A site made of exposed strands poses an awkward chemical problem. Its nonpolar side chains lie among polar groups and backbone that water already serves well, so a binder must cover the former while replacing the hydrogen bonds it takes from the latter. The target here, a DUF2442 domain-containing protein from Bacillota, presents such a surface, and the binder is a nanobody of 113 residues. All structures and binding outcomes described here come from computation, and none has been measured.

Target sequence: MNRRYLTSVTPLPDHVLQVDFVSGSQLLLDMKPYLDKIRFRPLADTRIWNSAVTNGIFVRFGDVELSHDEILSMAEQEH

Starting nanobody: DVQLQASGGGSVQAGGSLRLSCVASQNIDKLIAMGWYRQVPGSQRERVALILKSSIIIAGSVEGRFTISRDNAKNSIYLQMNNLKPEDSAVYYCRAFLSGSYWGQGTQVTVSS

Modelled complex:
Amino acid sequence: MNRRYLTSVTPLPDHVLQVDFVSGSQLLLDMKPYLDKIRFRPLADTRIWNSAVTNGIFVRFGDVELSHDEILSMAEQEH
Amino acid sequence: DVQLQASGGGSVQAGGSLRLSCVASQNIDKLIAMGWYRQVPGSQRERVALILKSSIIIAGSVEGRFTISRDNAKNSIYLQMNNLKPEDSAVYYCRAFLSGSYWGQGTQVTVSS
Repeated sequence: MNRRYLTSVTPLPDHVLQVDFVSGSQLLLDMKPYLDKIRFRPLADTRIWNSAVTNGIFVRFGDVELSHDEILSMAEQEH
Repeated sequence: DVQLQASGGGSVQAGGSLRLSCVASQNIDKLIAMGWYRQVPGSQRERVALILKSSIIIAGSVEGRFTISRDNAKNSIYLQMNNLKPEDSAVYYCRAFLSGSYWGQGTQVTVSS
């Protein structure tokens, strides 16, 4: 799969992830509710959180991966 | 949907001060963030300041001169701009983040040397 969705990601304070899409859109994703999940618990460590990078397809924080579909799903869960 | 109304722009001499205000149509403590962006003709909007629930982000070019604050009771954020420089001249926009983002109308700031 060679499709790129993201141009960049930026870990902000308060476990807010800034996500920039190739479309030019920008999303701020509140990751704090997910830190209690076993998969995302390592993000509570600020060194891991601040290691966020993207290859344009998904986001990686050390060994933790966050897919494009998961980003969109998390954004839709805001109420 | 969040409606935003920005105000407080104007003309000042270098070294002067201005305070921008932005009023939101809904309760701002439910938002992920609010902030201020600015744009000069021919350029993209750049982030000046962002206020999160417990943290603040300030652009390096204005650090020490600009301060962002929030008043939940008035559903408002503010940008206090001190020691203004000609390079601060721009249209300033308020922005709010929920599941998407929303822009207010711009307010012009003009700083003469």

Residues are numbered sequentially along each chain, not by an antibody scheme. In the starting design, binder I32 in CDR1, L50 in CDR2 and F97 in CDR3 gather around target L28, with I32 also reaching target V16. From CDR2, L52, S55 and I57 cover target P13, and I57 extends to target L12. Hydrogen bonds join binder S54 and S55 to target D14, binder R47 to target Q18, and binder R95 to target Q26. Each round makes one or more swaps in the parent, the best design so far.

Round 1 makes S99Q in CDR3, and with it the binder is predicted to hold the target about as tightly. The serine only grazes target L27, A75 and E78, whereas glutamine rests against target A75 and E76. The longer reach brings no evident benefit, and the parent stays.

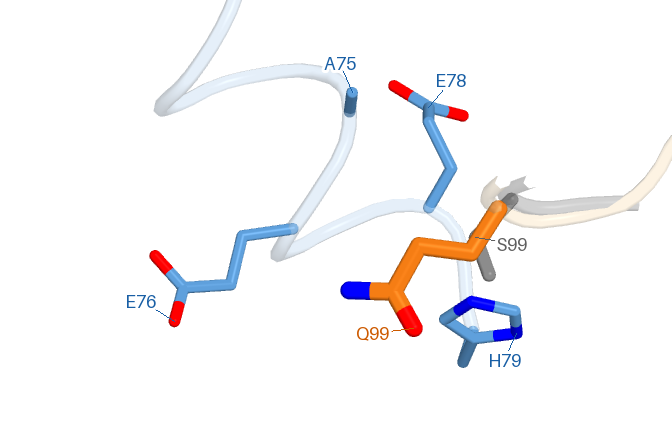
S99Q beside target A75, E76, E78 and H79, with the old side chain in gray, the new one in orange and target residues in blue. Dashes in these pictures mark polar contacts in a single prediction; the text follows the consensus of the predictions, so the two can differ.

In round 2, the F97I variant's affinity is estimated to be far lower than the parent's. The phenylalanine lies against target L28, and with isoleucine no reliable binding arrangement emerges. A smaller, branched side chain probably cannot replace the ring's broad cover, although both are nonpolar. The swap is dropped.

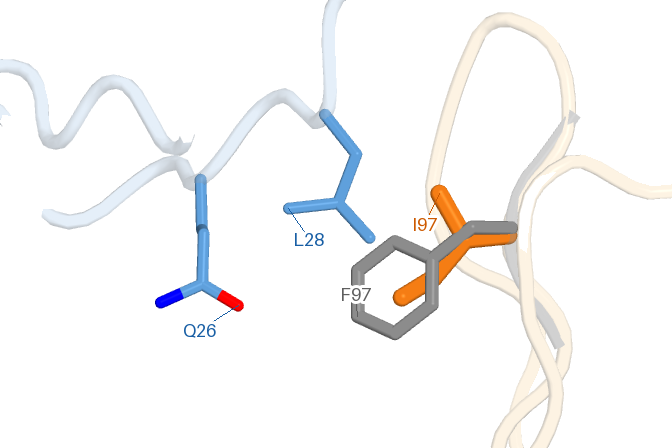
F97I laid onto the parent's pose, with target Q26 and L28.

Round 3 brings L52H, which is predicted to weaken the interaction greatly. Leucine meets the ring of target P13, hydrocarbon against hydrocarbon, while the histidine variant cannot be placed with confidence. A flat, polar imidazole seems a poor substitute here, and the leucine remains.

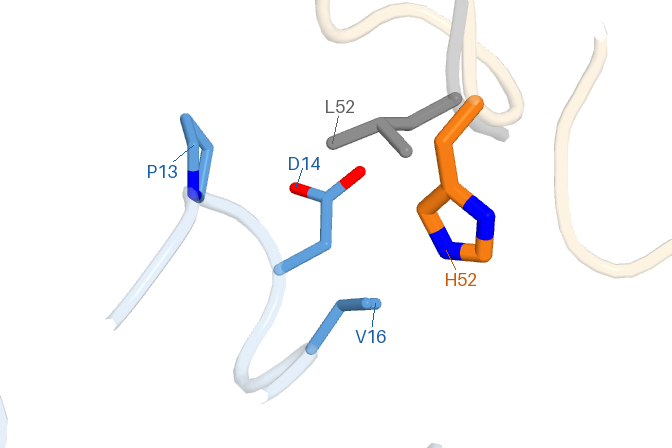
L52H laid onto the parent's pose, with target P13, D14 and V16.

Round 4 combines L52F, F97W and L98G, and the variant performs far worse than the parent in the calculation. In the parent, L52 and F97 cover target P13 and L28, and L98 brushes target L28 and E78. The variant has no dependable pose and is discarded. Larger rings may crowd the interface, or glycine may loosen CDR3, but the effects cannot be separated.

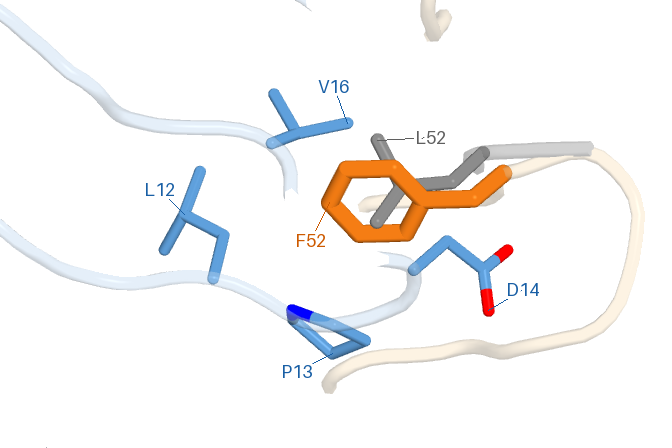
L52F with target L12, P13, D14 and V16.

With K53Y, in round 5, the binder is expected to bind far less tightly. This CDR2 lysine makes only marginal contact with target D14, so contacts alone do not explain why the variant lacks a settled pose. The positive charge may matter near the target's aspartates, or tyrosine may not fit. The parent keeps its lysine.

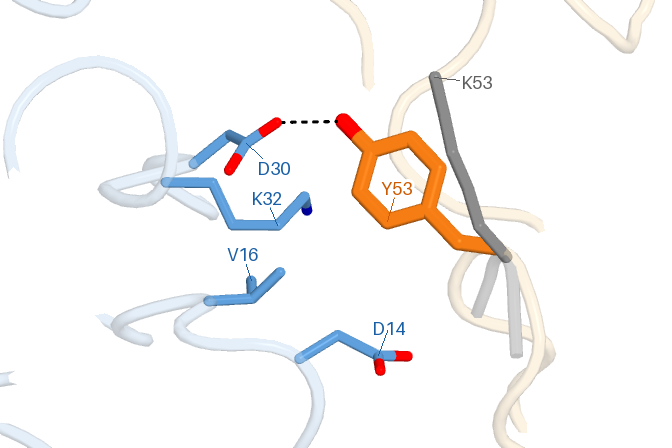
K53Y with target D14, V16, D30 and K32.

Round 6 joins I32L, L52I and S55N, and the estimated affinity falls below the parent's. The binder adopts a different pose. Its residue 32 leaves target V16 and L28 and scarcely reaches P13, while its residue 52 moves from target P13 to L12. Binder residue 55 gives up target P13 and the hydrogen bonds to D14, settling against target L28. Even conservative swaps can together rearrange an interface, and these are not kept.

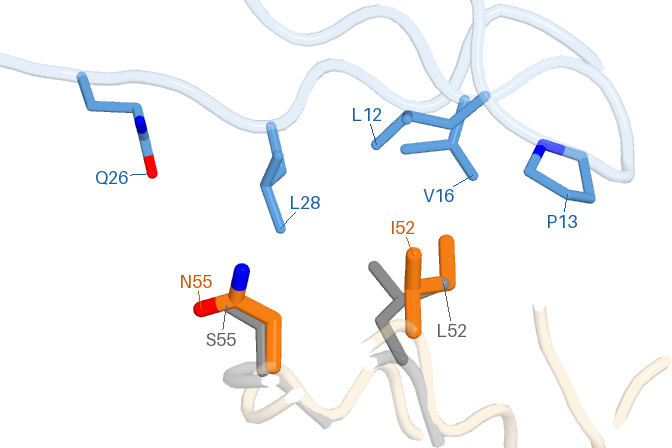
S55N and L52I, with the parent laid onto the new pose, near target L12, P13, V16, Q26 and L28.

The swap in round 7, I32K, sharply weakens the modelled interaction. Isoleucine sits against target V16 and L28, and the lysine variant finds no convincing position. The likely cost is that of drawing a charge out of water onto nonpolar side chains. The parent is unchanged.

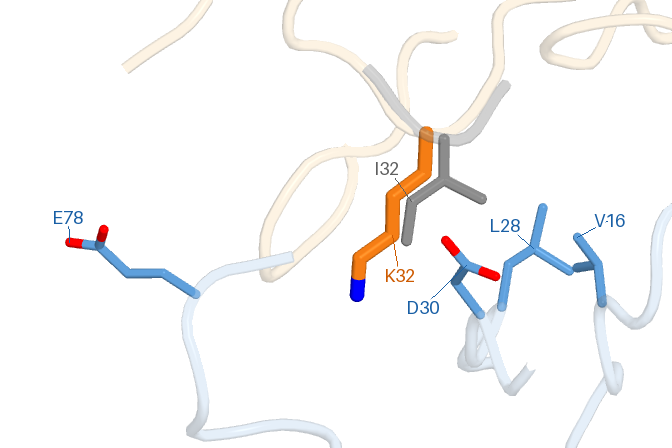
I32K with target V16, L28, D30 and E78.

In round 8, the G100L variant is predicted to perform better against the target than the parent. Neither glycine nor leucine keeps a steady hold on the target from this CDR3 position, so the contacts offer no explanation. One possibility is that leucine restricts the backbone and lowers the cost of ordering the loop. The variant becomes the parent.

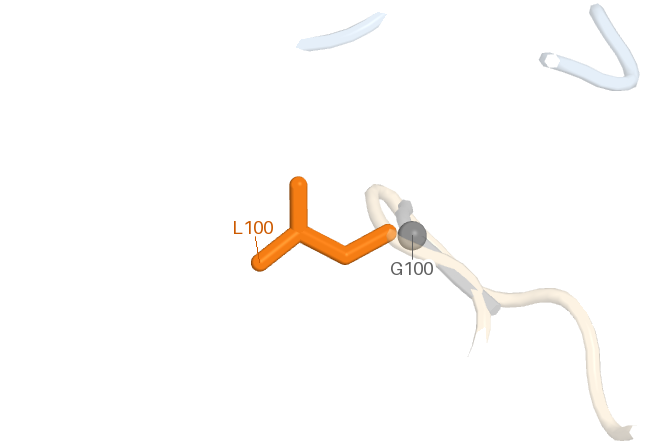
G100L, with no target residue close enough to be drawn.

With S55T, in round 9, the modelled binder holds the target less tightly. Serine touches target P13 and hydrogen bonds to target D14 through both backbone and side chain. Threonine keeps only the proline contact. It still has a hydroxyl, so its added methyl group probably disturbs the geometry those bonds need. Serine is retained.

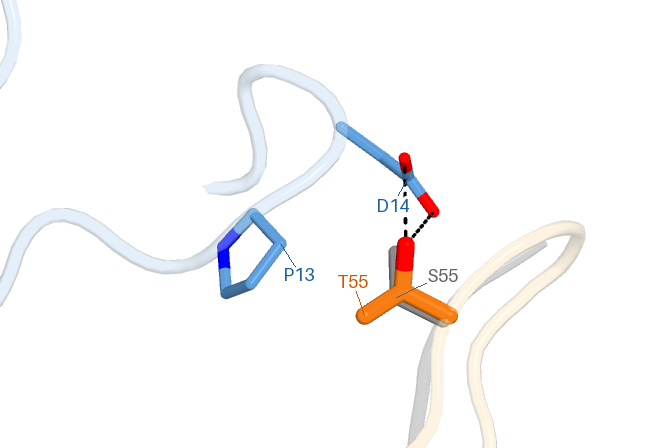
S55T with target P13 and D14.

Round 10 makes S101G in CDR3, and the variant's affinity is estimated to exceed the parent's. Serine hardly meets target Q26, but glycine forms a backbone-to-backbone hydrogen bond with it. Binder S99 also gains a backbone-to-backbone bond with target L28 and a contact with target A75, while binder Y37 loses a hydrogen bond to target Q26. Removing the side chain apparently lets CDR3 lie along the target strand, much as neighboring strands pair in a sheet. S101G joins G100L in the parent.

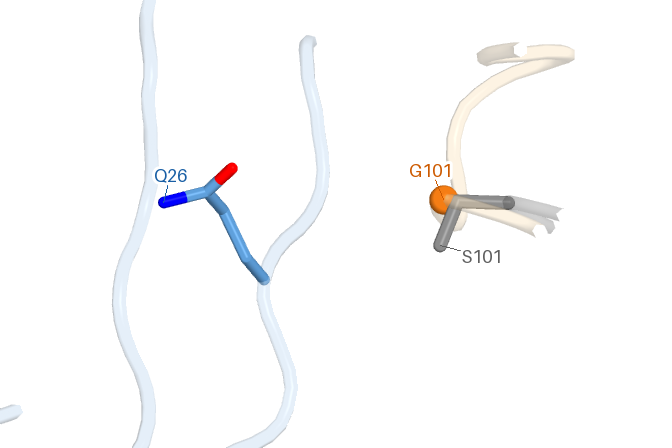
S101G with target Q26.

Round 11 introduces I32N, F97W and S99R, which together are predicted to weaken the interaction greatly. Arginine keeps the backbone pairing with target L28, lies against target L27 and A75, and hydrogen bonds to target H79 and the backbone of A75 and Q77. Asparagine, however, trades isoleucine's contacts with target V16, L28 and D30 for a hydrogen bond to the L28 backbone. Tryptophan keeps target L28 but loses Q26, and binder I57 comes away from target L12. The lost packing plausibly outweighs the new polar bonds, though no single swap can be blamed. The set is dropped.

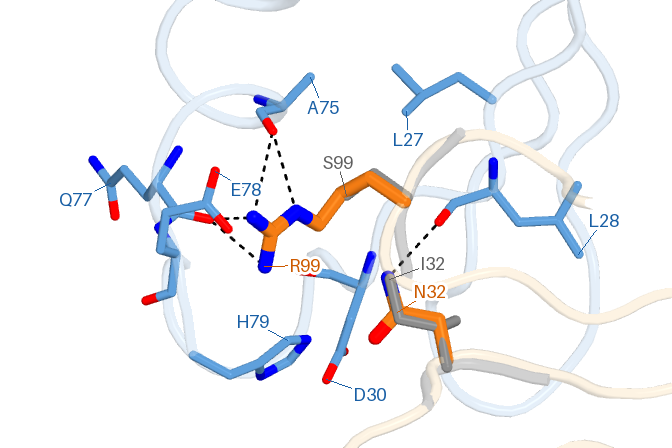
S99R and I32N with target L27, L28, D30, A75, Q77 and H79.

In round 12, the variant carrying L52R, R95H and L98T is computed to perform far worse than the parent. The original residues meet target P13 and D14, Q26, and H79 respectively, and no trustworthy pose is found for their replacements. Arginine would bring charge beside the target's proline, and histidine may be too short to keep the hydrogen bond to target Q26. Either could contribute, and the parent stands.

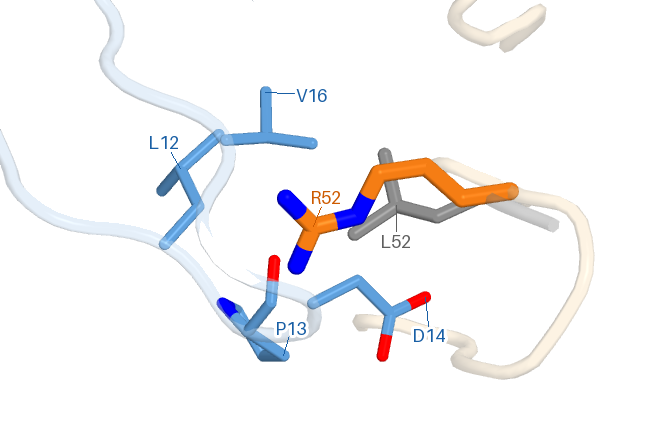
L52R laid onto the parent's pose, with target L12, P13, D14 and V16.

With L52F, L100G and G101S, in round 13, the binder is expected to bind far less tightly. These swaps undo both earlier gains, including the glycine that pairs with target Q26, and replace the leucine over target P13 and D14 with a ring. The resulting pose is uncertain. The reversals probably account for some of the loss, leaving the share of L52F unknown, and none of the swaps is kept.

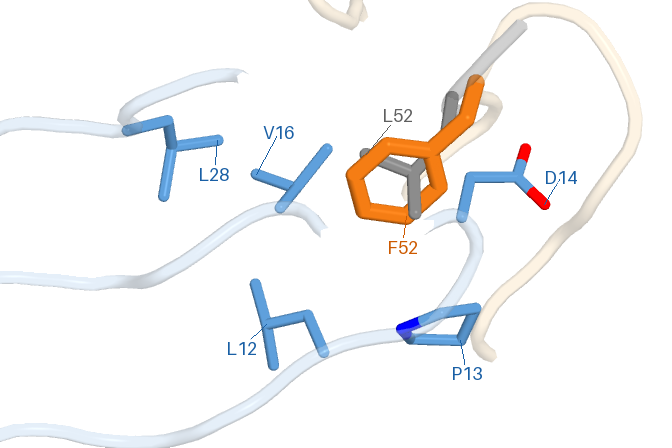
L52F with target L12, P13, D14, V16 and L28.

Round 14 makes L98A, and the estimated affinity stays close to the parent's. Leucine rests on target H79, at the end of the chain, whereas alanine just skims target E78. The leucine's contact therefore seems to be worth little. With no gain, the parent carries on.

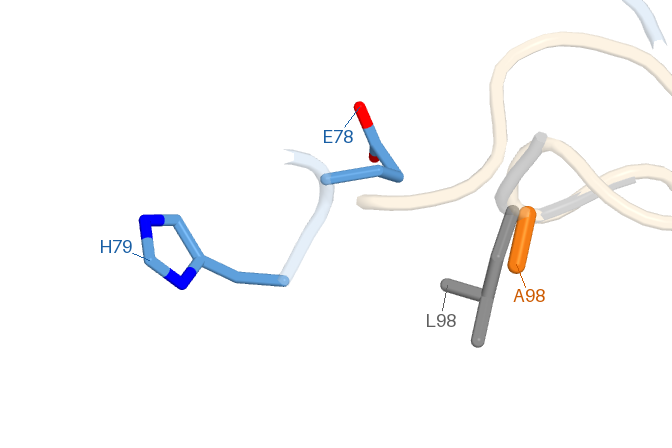
L98A with target E78 and H79.

The swap in round 15, L52Y, weakens the predicted interaction. Leucine lies against target P13 and D14, while tyrosine covers target P13 and V16 and hydrogen bonds to the P13 backbone. Elsewhere, binder I32 loses target V16 and D30, and binder S54 loses its backbone bond to target D14. The larger side chain appears to win its contacts at its neighbors' expense, and it is not adopted.

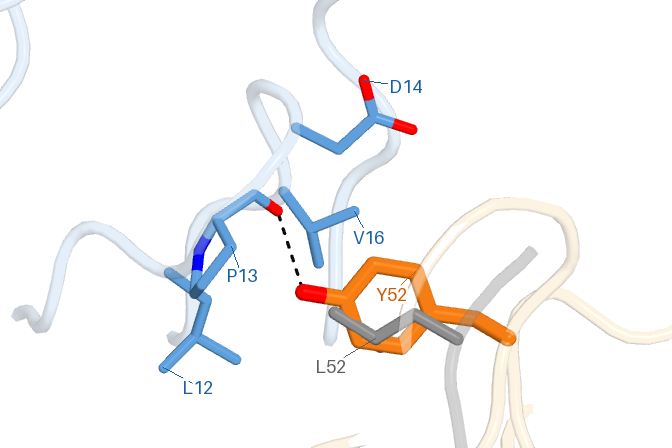
L52Y with target L12, P13, D14 and V16.

In round 16, the S54M variant performs on par with the parent in the calculation. Methionine gives up serine's side-chain hydrogen bond to target D14 but preserves the backbone bond, which suggests that the hydroxyl is dispensable here. The parent stays as it is.

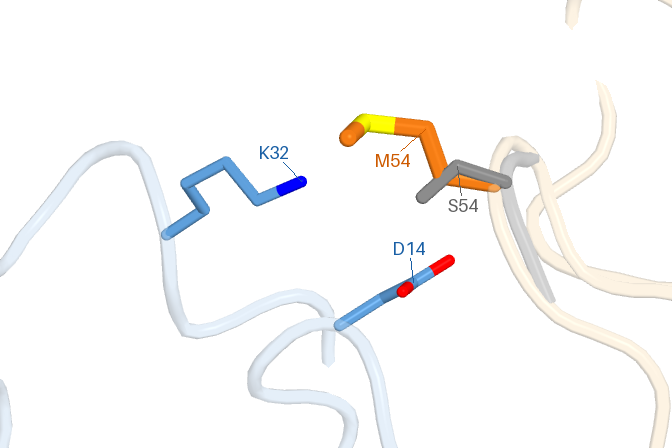
S54M with target D14 and K32.

With D29S, S54Y and L98K, in round 17, the binder is predicted to bind more tightly. Tyrosine keeps the backbone bond to target D14 and lies against that residue in place of serine's side-chain bond. Lysine gives up leucine's contact with target H79 and only brushes target E78, and binder residue 29, in CDR1, has no lasting contact before or after. The tyrosine's packing may help, as may a more positive binder facing acidic target residues, but no swap is isolated as the cause. All three are carried forward.

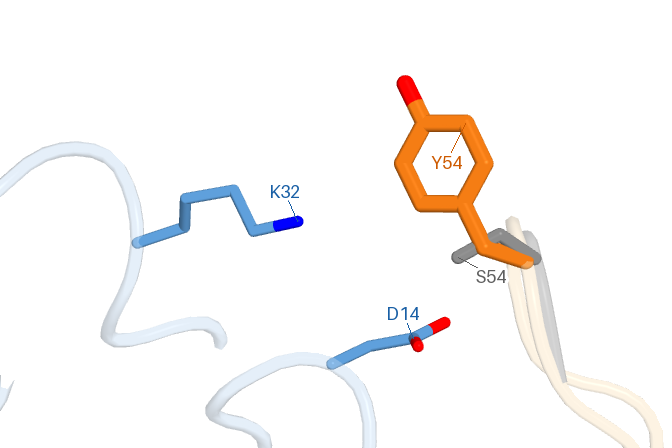
S54Y with target D14 and K32.

The best design overall thus carries D29S, S54Y, L98K, G100L and S101G. It is predicted to bind far better than the starting nanobody, and its interface is modelled with confidence.

Final nanobody: DVQLQASGGGSVQAGGSLRLSCVASQNISKLIAMGWYRQVPGSQRERVALILKYSIIIAGSVEGRFTISRDNAKNSIYLQMNNLKPEDSAVYYCRAFKSLGYWGQGTQVTVSS

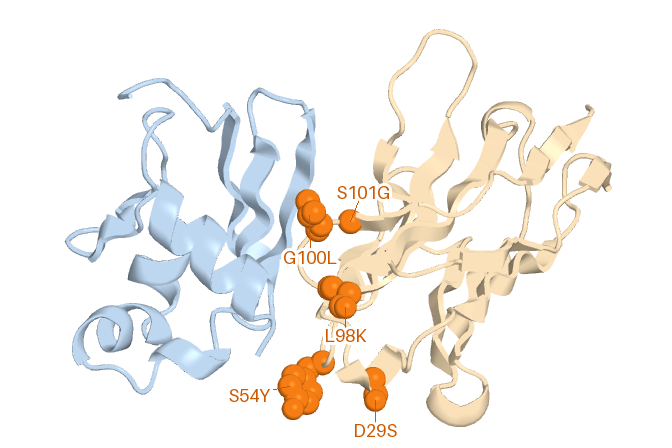
The whole final complex, with the target in pale blue, the binder in pale orange and the side chains that differ from the start as orange spheres.

On this target, the predictions favor closely fitted nonpolar side chains at the center of the interface: binder I32 over target V16 and L28, binder F97 over target Q26 and L28, and binder L52 and I57 around target P13. Polar partners border them. Binder position 55 does best with a small serine bonded to target D14, while position 54 bonds through its backbone and accepts larger side chains. Binder R47 and R95 keep their hydrogen bonds to target Q18 and Q26, although neither is tested alone.

In CDR3, the predictions favor backbone pairing from binder S99 and G101 to target L28 and Q26, with binder L100 between them resting on target L27 in the final design. Binder position 98 is more forgiving. They disfavor charge at binder position 32, rings at 52, tyrosine for the lysine at 53, threonine at 55 and isoleucine for the ring at 97. More generally, they disfavor new hydrogen bonds that come at the cost of the packing around target V16 and L28.